Engineer: A loop tyrosine, touched by both chains of an antibody Fv, marks this site on the cyanophage baseplate Pam3 plug gp18 domain-containing protein from Acinetobacter.

The target: MAIFKIPLISTNHRVNVALGKTTYTLQFIYRVNKWFVDILDLTGEYLIAAIPMVIGDNLLGQHQHIIQGGLYVSNTNEDEAHRFSDLGQTIQLYWSE

The starting Fv: VH: QVQLQQSDAELVKPGASVKISCKASGYTFTDSLMHWAKQKPEQGLEWIGYIFPKNGYTKYNEKFKGKATLTADKSSSTAYMQLNSLTSEDSAVYFCKRGLFGHWGQGTTLTVSS VL: DIQMTQSPASLSVSVGETVTITCRASENIDYALAWYQQKQGKSPQLLVYAYGYLADGVPSRFSGSGSGTQYSLKINSLQSEDFGSYYCQHSLGNILTFGGGTRLEIK

Predicted complex (target, then binder):
Amino acid sequence: MAIFKIPLISTNHRVNVALGKTTYTLQFIYRVNKWFVDILDLTGEYLIAAIPMVIGDNLLGQHQHIIQGGLYVSNTNEDEAHRFSDLGQTIQLYWSE
Amino acid sequence: QVQLQQSDAELVKPGASVKISCKASGYTFTDSLMHWAKQKPEQGLEWIGYIFPKNGYTKYNEKFKGKATLTADKSSSTAYMQLNSLTSEDSAVYFCKRGLFGHWGQGTTLTVSS
Amino acid sequence: DIQMTQSPASLSVSVGETVTITCRASENIDYALAWYQQKQGKSPQLLVYAYGYLADGVPSRFSGSGSGTQYSLKINSLQSEDFGSYYCQHSLGNILTFGGGTRLEIK
């Protein structure tokens, strides 16, 4: 299993990322005390919206028919807390083929 | 420019079937879901389902299972919706729609009349 | 699934007034909500999407707000071209659910 760390910065932002053979735009938004990720196509149209960045199961678990693979969060904060400054720090995102 | 061009209005008899087309241009057809919606005169919008053209995966509103069948032709960038066993309750304007917040087709009016 | 309750169903107002239309979801839908304007005989046109972003070309007198289960569309200084029907739409889980609509008529 190949695992790749997705580079993140501690702000609301977009990044273009190859997930398998297709490049997507990932959009990160901090809202209501939690980080969320959206997956957009390269024209900015939303493909999958409002995925909470929580640890546990594959974030794409119910979306394998759209994107096959795994997105996993790690969170080293106590009680798995989400702070705006935590993205790319105590909160990380990983892609698994 | 993103454009969804739908087929012309249809007048059909009860019990027949119809196939409405939605030709996409201005984006990569296989990268976005194609949704379909129904609107009766002076009524709200109802979601019918979607197809993902990349792999043909479909998801339907339970109300429309058995009524609607969604397909897509990647080579012509065209999505299709077939409606079966038509009744007067199927008379409506039908729209295709790109993705979650994207463009709508112009609509196809279906009239089911004796 | 998620139910959307849109209010009011119809509204008669004068040009220049401020209008607020509300959608309430039966569950938390976060930012997965859009607002459309539909003129009679035309397809819906996107006004506001996601986190309250205005669609390209939409005048700044339109604004969307809300979170959780309650969302609003506000039209400041209503113009005569703002007539028509307005619909909210959630899109969580790639399932689309529309509000019942609001018919906006000039007084």

Analyst: That tyrosine is Y46. Every structure and outcome here is computed, with nothing measured. H: and L: mark the heavy and light chains, target residues have no prefix, and numbering is sequential along each chain.

Engineer: What does L:Y53F+L:G93D do? L:Y53 grazes I29 and Y46, and L:G93 has no stable contact.

Analyst: The mutant ranks better and becomes the parent sequence. L:F53 stays peripheral, while L:D93 rests against H63. That added contact may help, though neither substitution is tested alone.

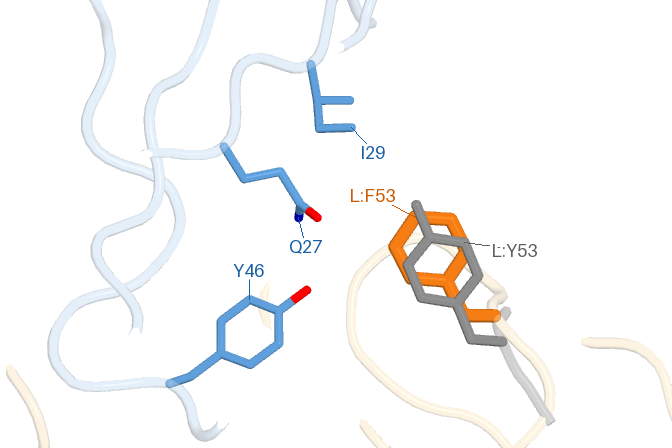
L:Y53F near Q27, I29 and Y46, with the old side chain gray, the new one orange and target residues blue. Dashes in these pictures mark polar contacts in a single prediction; the description keeps to bonds found in a majority of the models.

Engineer: And H:D31E+L:D30Y+L:S91A? H:D31 brushes D41 and L47, L:D30 lies against F36, and L:S91 has no lasting partner.

Analyst: It is predicted to bind more tightly, so all three carry forward. H:E31 brushes T22 and L47, and L:A91 stays clear. L:Y30 covers F36, A50 and P52, a nonpolar patch that probably suits a ring better than a carboxylate. D38 now hydrogen-bonds to L:Y31 instead of L:Y51.

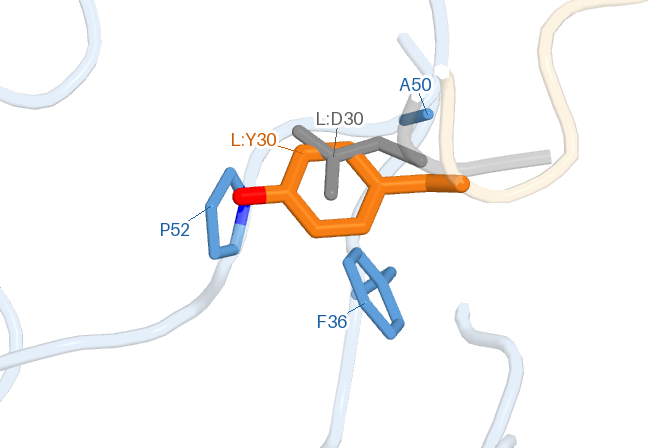
L:D30Y beside F36, A50 and P52.

Engineer: What about H:F52Y+H:G99S+H:L100I? H:F52 contacts H65 and I66, and H:G99 skims E45 and Y46. H:L100 meets Y46 and I48, its backbone hydrogen-bonding to E45.

Analyst: The ranking is about level, and the parent sequence stays. H:Y52 keeps both contacts and H:S99 bonds to E45, but H:I100 loses I48, and the backbone bonds from H:100 and H:101 to E45 disappear. Gains and losses may cancel.

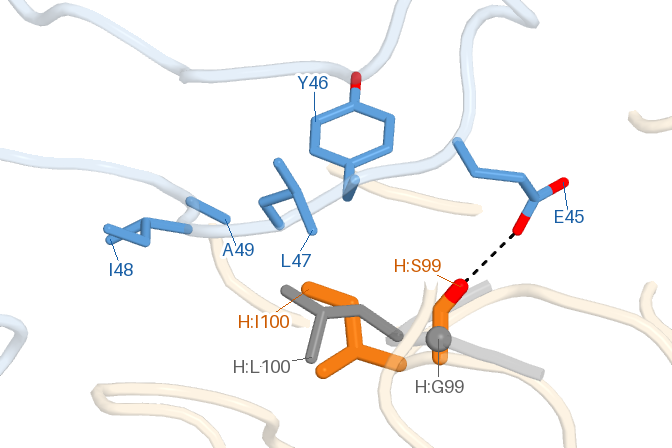
H:L100I+H:G99S along the target stretch from E45 to A49.

Engineer: In H:S32D+H:F52Y+H:G99S, two of those return, and the serine that hydrogen-bonds to D41 changes. How does it fare?

Analyst: It ranks far worse, with no reliable placement on the target. Since the other two were tolerated alongside H:L100I, suspicion falls on H:D32, whose charge would be expected to repel D41.

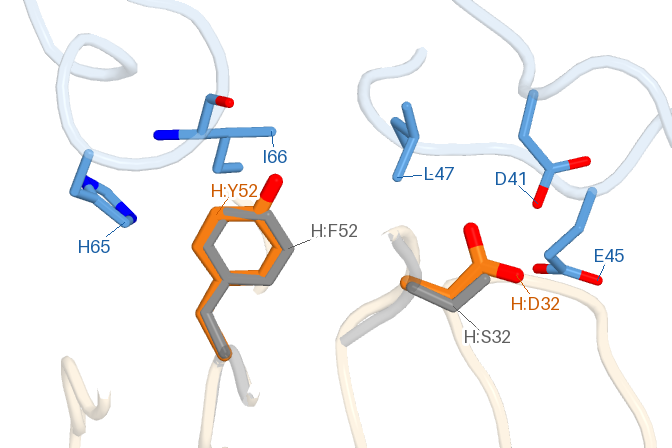
H:F52Y+H:S32D laid onto the earlier design's pose, with D41, E45, H65 and I66.

Engineer: H:S32E+H:L33I replaces that same serine and a leucine touching I66. What follows?

Analyst: Much weaker predicted binding, and the complex cannot be modelled with confidence. A longer acid plausibly meets the same repulsion, although H:L33I may contribute.

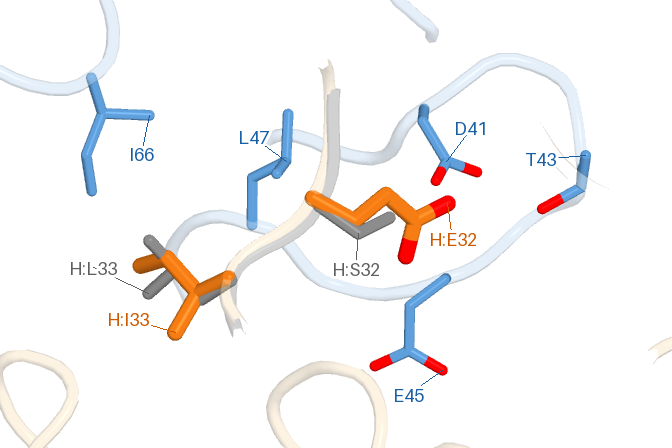
H:S32E+H:L33I laid onto the earlier design's pose, with D41, T43, E45 and I66.

Engineer: Take H:G99S+L:Y30G+L:F53I. H:G99 skims E45 and Y46, L:Y30 covers the F36 patch, and L:F53 grazes Q27 and Y46.

Analyst: This mutant ranks worse. L:G30 leaves the patch bare, a likely cost, and L:I53 only brushes Y46. H:S99 bonds to the Y46 backbone, while E45 gains a salt bridge with H:R98 but loses its backbone partners H:F101 and H:G102.

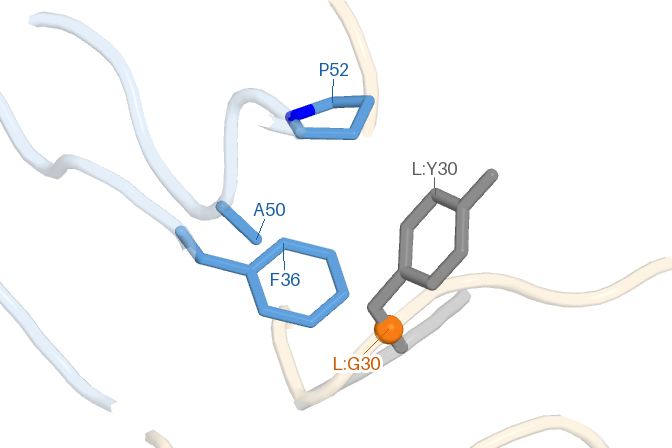
L:Y30G beside F36, A50 and P52.

Engineer: How about H:S32A+H:Y50D+H:R98N? H:S32 bonds to D41 and H:Y50 to H65. H:R98 forms a salt bridge with D41, bonds to T43 and lies against E45.

Analyst: It is predicted to bind far more weakly, and no trustworthy pose emerges. Removing a hydroxyl and a positive charge probably deprives the acidic loop of partners, but the three effects cannot be separated.

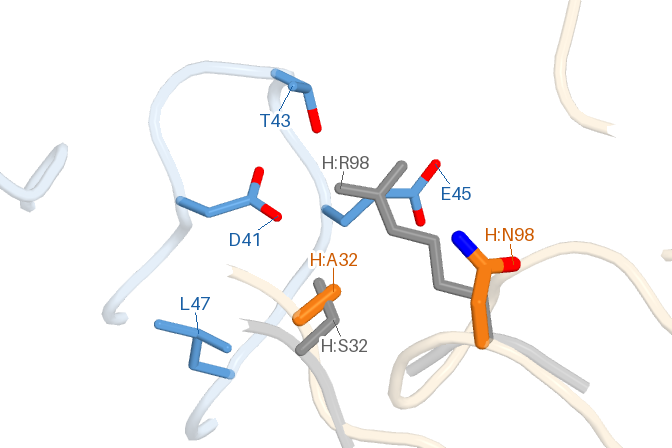
H:R98N+H:S32A with D41, T43, E45 and L47.

Engineer: And H:G99R+L:Y51S? The glycine skims E45 and Y46, and the tyrosine leans on R31.

Analyst: That ranks far worse. H:R99 forms a salt bridge with D41 and touches L47, but the pose shifts, parting H:S32 from D41 and H:R98 from T43 and E45. L:S51 scarcely reaches R31. The new charge pair apparently cannot repay those losses.

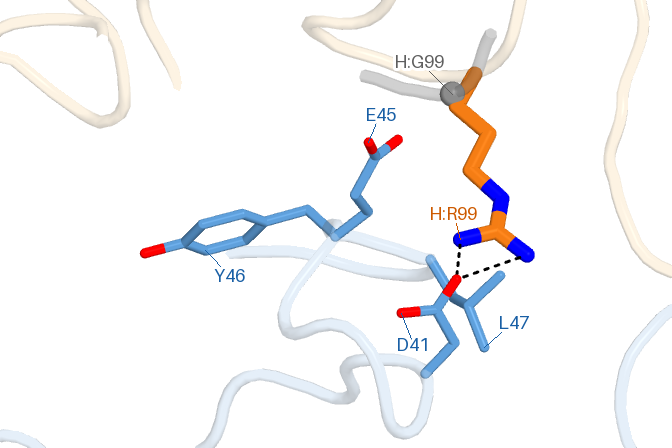
H:G99R among D41, E45, Y46 and L47.

Engineer: What of H:E31M+H:K54H+L:Y30L? Both heavy-chain residues graze T22, H:E31 also grazes L47, and L:Y30 covers the F36 patch.

Analyst: Predicted binding is weaker. H:M31 settles against T22, H:H54 makes no stable contact, and L:L30 still meets F36, A50 and P52. The contacts don't explain the drop, though a flat ring may fit that patch better.

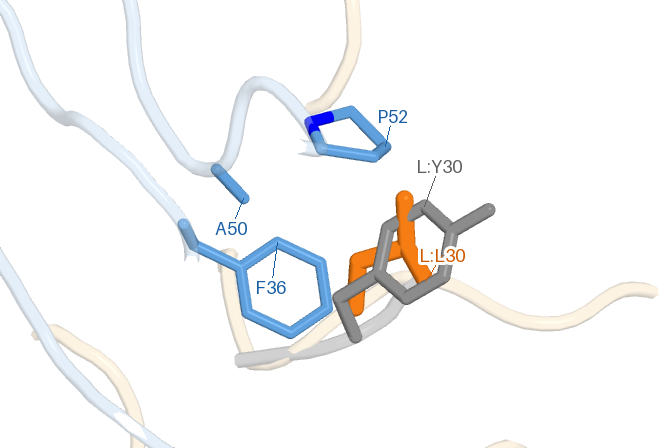
L:Y30L beside F36, A50 and P52.

Engineer: Consider H:Y50L+H:R98K+L:N94R. H:Y50 bonds to H65, H:R98 engages D41, T43 and E45, and L:N94 bonds to H63 and the L47 backbone.

Analyst: It ranks far worse. H:L50 loses H65, and H:K98 keeps D41 and T43 but not E45. L:R94 retains H63, reaches I66 and trades the L47 backbone for that of Q62. The original side-chain shapes may matter more than the contacts gained.

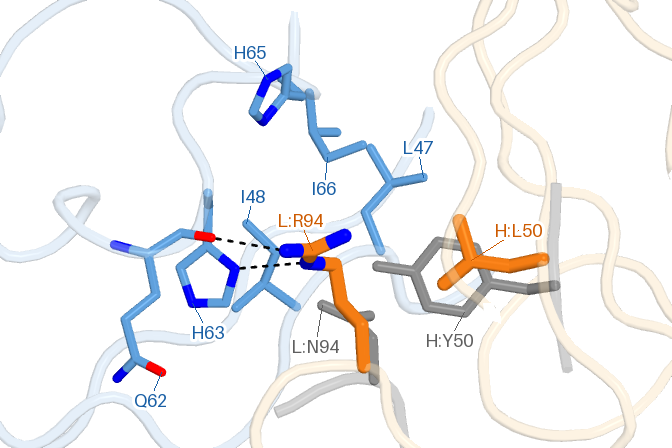
L:N94R+H:Y50L with L47, Q62, H63, H65 and I66.

Engineer: What happens with H:F52Y+L:Y30V+L:A50W? H:F52 meets H65 and I66, L:Y30 the F36 patch, and L:A50 just reaches Y46.

Analyst: The mutant is expected to bind far more weakly, and its placement is uncertain. Tryptophan may be too bulky beside Y46, and losing the ring at L:30 could add to the cost.

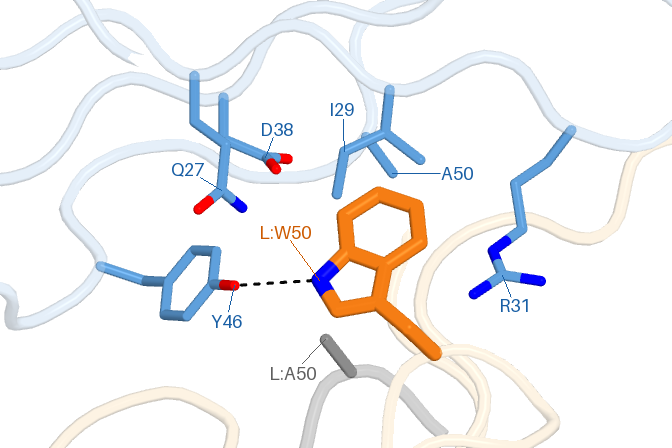
L:A50W amid I29, R31, D38 and Y46.

Engineer: And L:Y30H+L:Y31F? L:Y30 covers F36, A50 and P52. L:Y31 touches I29, R31, F36 and A50 and hydrogen-bonds to D38.

Analyst: The ranking hardly moves, so the parent sequence stands. L:H30 keeps F36 and P52, and L:F31 keeps R31 and F36 without the D38 bond. L:Y51 gains contacts with R31 and F36, perhaps compensating. Rings seem sufficient here without the tyrosine hydroxyls.

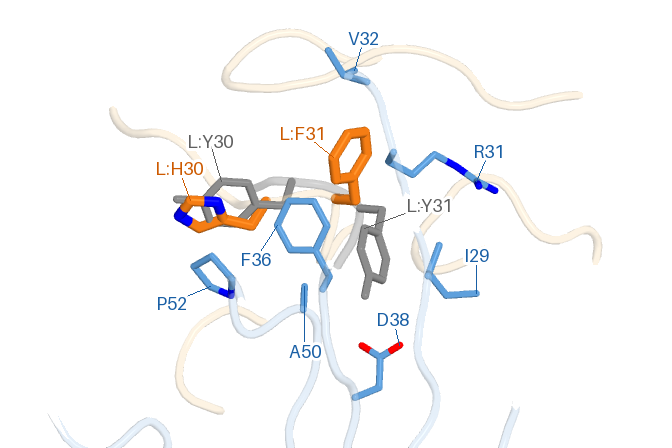
L:Y31F+L:Y30H with R31, F36, D38, A50 and P52.

Engineer: How does H:L100F+H:F101L+L:Y51T do? Both heavy-chain residues touch Y46 and offer backbone bonds to E45. H:L100 also meets I48, and L:Y51 leans on R31.

Analyst: It ranks far worse. Yet those contacts all persist except the one with I48, so they leave the size of the drop unexplained.

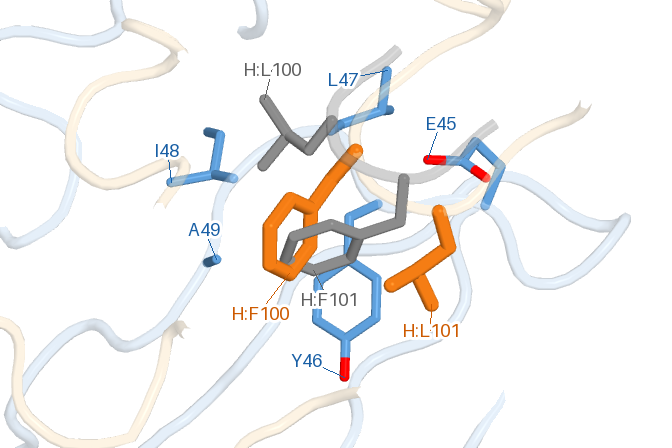
H:L100F+H:F101L along the target stretch from E45 to A49.

Engineer: What about H:F52Y+L:A50I? Again, H:F52 contacts H65 and I66, and L:A50 just reaches Y46.

Analyst: This one is predicted to bind more tightly and becomes the parent sequence. L:I50 sits against Y46, and H:Y52 against L47 and I66. H:E31 and H:S32 gain contacts with T43, while the H:Y50 bond to H65 and the H:R98 salt bridge to D41 disappear. Isoleucine plausibly fills space that alanine leaves open and tryptophan overfills, though H:F52Y may share the credit.

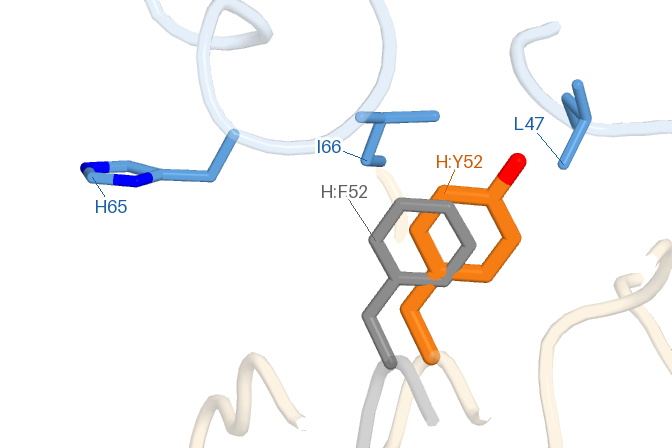
H:F52Y beside L47, H65 and I66.

Engineer: And L:I50L+L:F53L+L:D93F? L:I50 sits on Y46, L:F53 grazes Q27, I29 and Y46, and L:D93 now hydrogen-bonds to Q62.

Analyst: It ranks worse. L:L50 still meets Y46, L:L53 loses its light contacts, and L:F93 touches Q62 without bonding. The missing bond or leucine's different branching could be responsible.

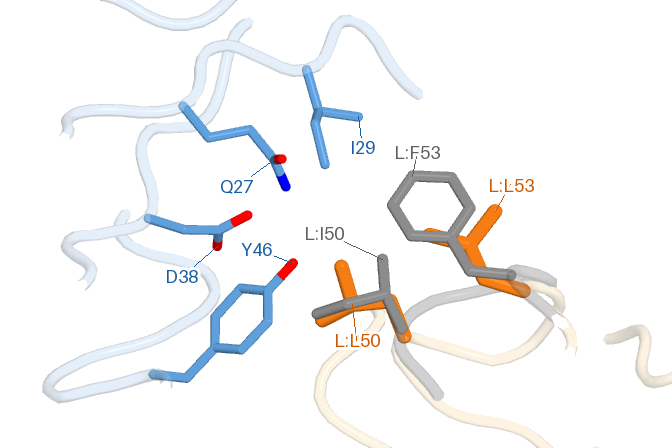
L:I50L+L:F53L with Q27, I29, D38 and Y46.

Engineer: What does L:I29V+L:A32F+L:Y51F give? L:I29 has no stable target contact, L:A32 brushes A49 and A50, and L:Y51 leans on R31.

Analyst: Far weaker predicted binding, without a dependable pose. Phenylalanine may not fit at L:32, or the L:Y51 hydroxyl may matter.

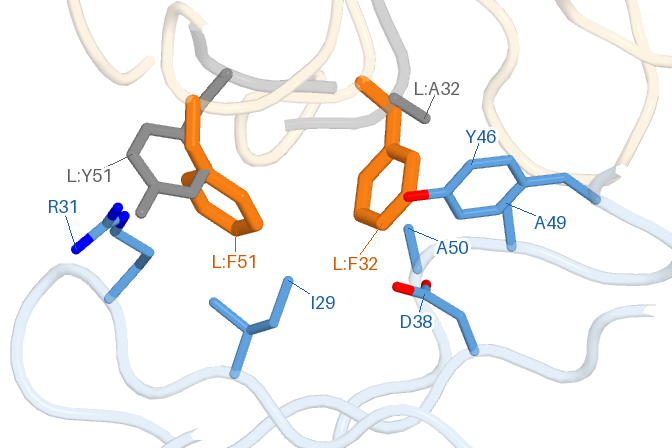
L:A32F+L:Y51F with R31, D38, Y46, A49 and A50.

Engineer: Which design comes out best overall?

Analyst: The one carrying H:D31E+H:F52Y+L:D30Y+L:A50I+L:Y53F+L:S91A+L:G93D. It ranks far better than the start, and its interface is predicted with confidence.

Its sequence: VH: QVQLQQSDAELVKPGASVKISCKASGYTFTESLMHWAKQKPEQGLEWIGYIYPKNGYTKYNEKFKGKATLTADKSSSTAYMQLNSLTSEDSAVYFCKRGLFGHWGQGTTLTVSS VL: DIQMTQSPASLSVSVGETVTITCRASENIYYALAWYQQKQGKSPQLLVYIYGFLADGVPSRFSGSGSGTQYSLKINSLQSEDFGSYYCQHALDNILTFGGGTRLEIK

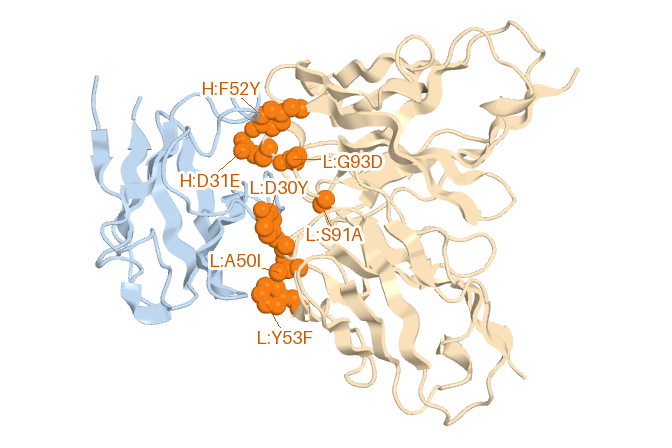
The final complex, with the target pale blue, the binder pale orange and side chains that differ from the start as orange spheres.

Engineer: So what does this target want from a binder?

Analyst: Substitutions come in groups, so preferences at single positions are inferences. The predictions favor a nonpolar cradle for Y46, built from H:L100, H:F101, L:Y49 and a medium-sized branched residue, isoleucine, at L:50. They favor rings at L:30 and L:31 over F36, tyrosine at L:51 against R31, and a ring at H:52 against I66.

At the acidic loop, they favor a small hydrogen-bond donor, H:S32, facing D41 and T43, arginine at H:98 along T43 and E45, and the backbone of H:100 to H:102 bonding to E45. Polar side chains at L:93 and L:94 suit Q62 and the L47 backbone.

They argue against acids at H:32, bulky residues at H:99 or L:32, tryptophan at L:50, removing the ring at L:30, and replacing H:Y50, H:R98 or L:Y51.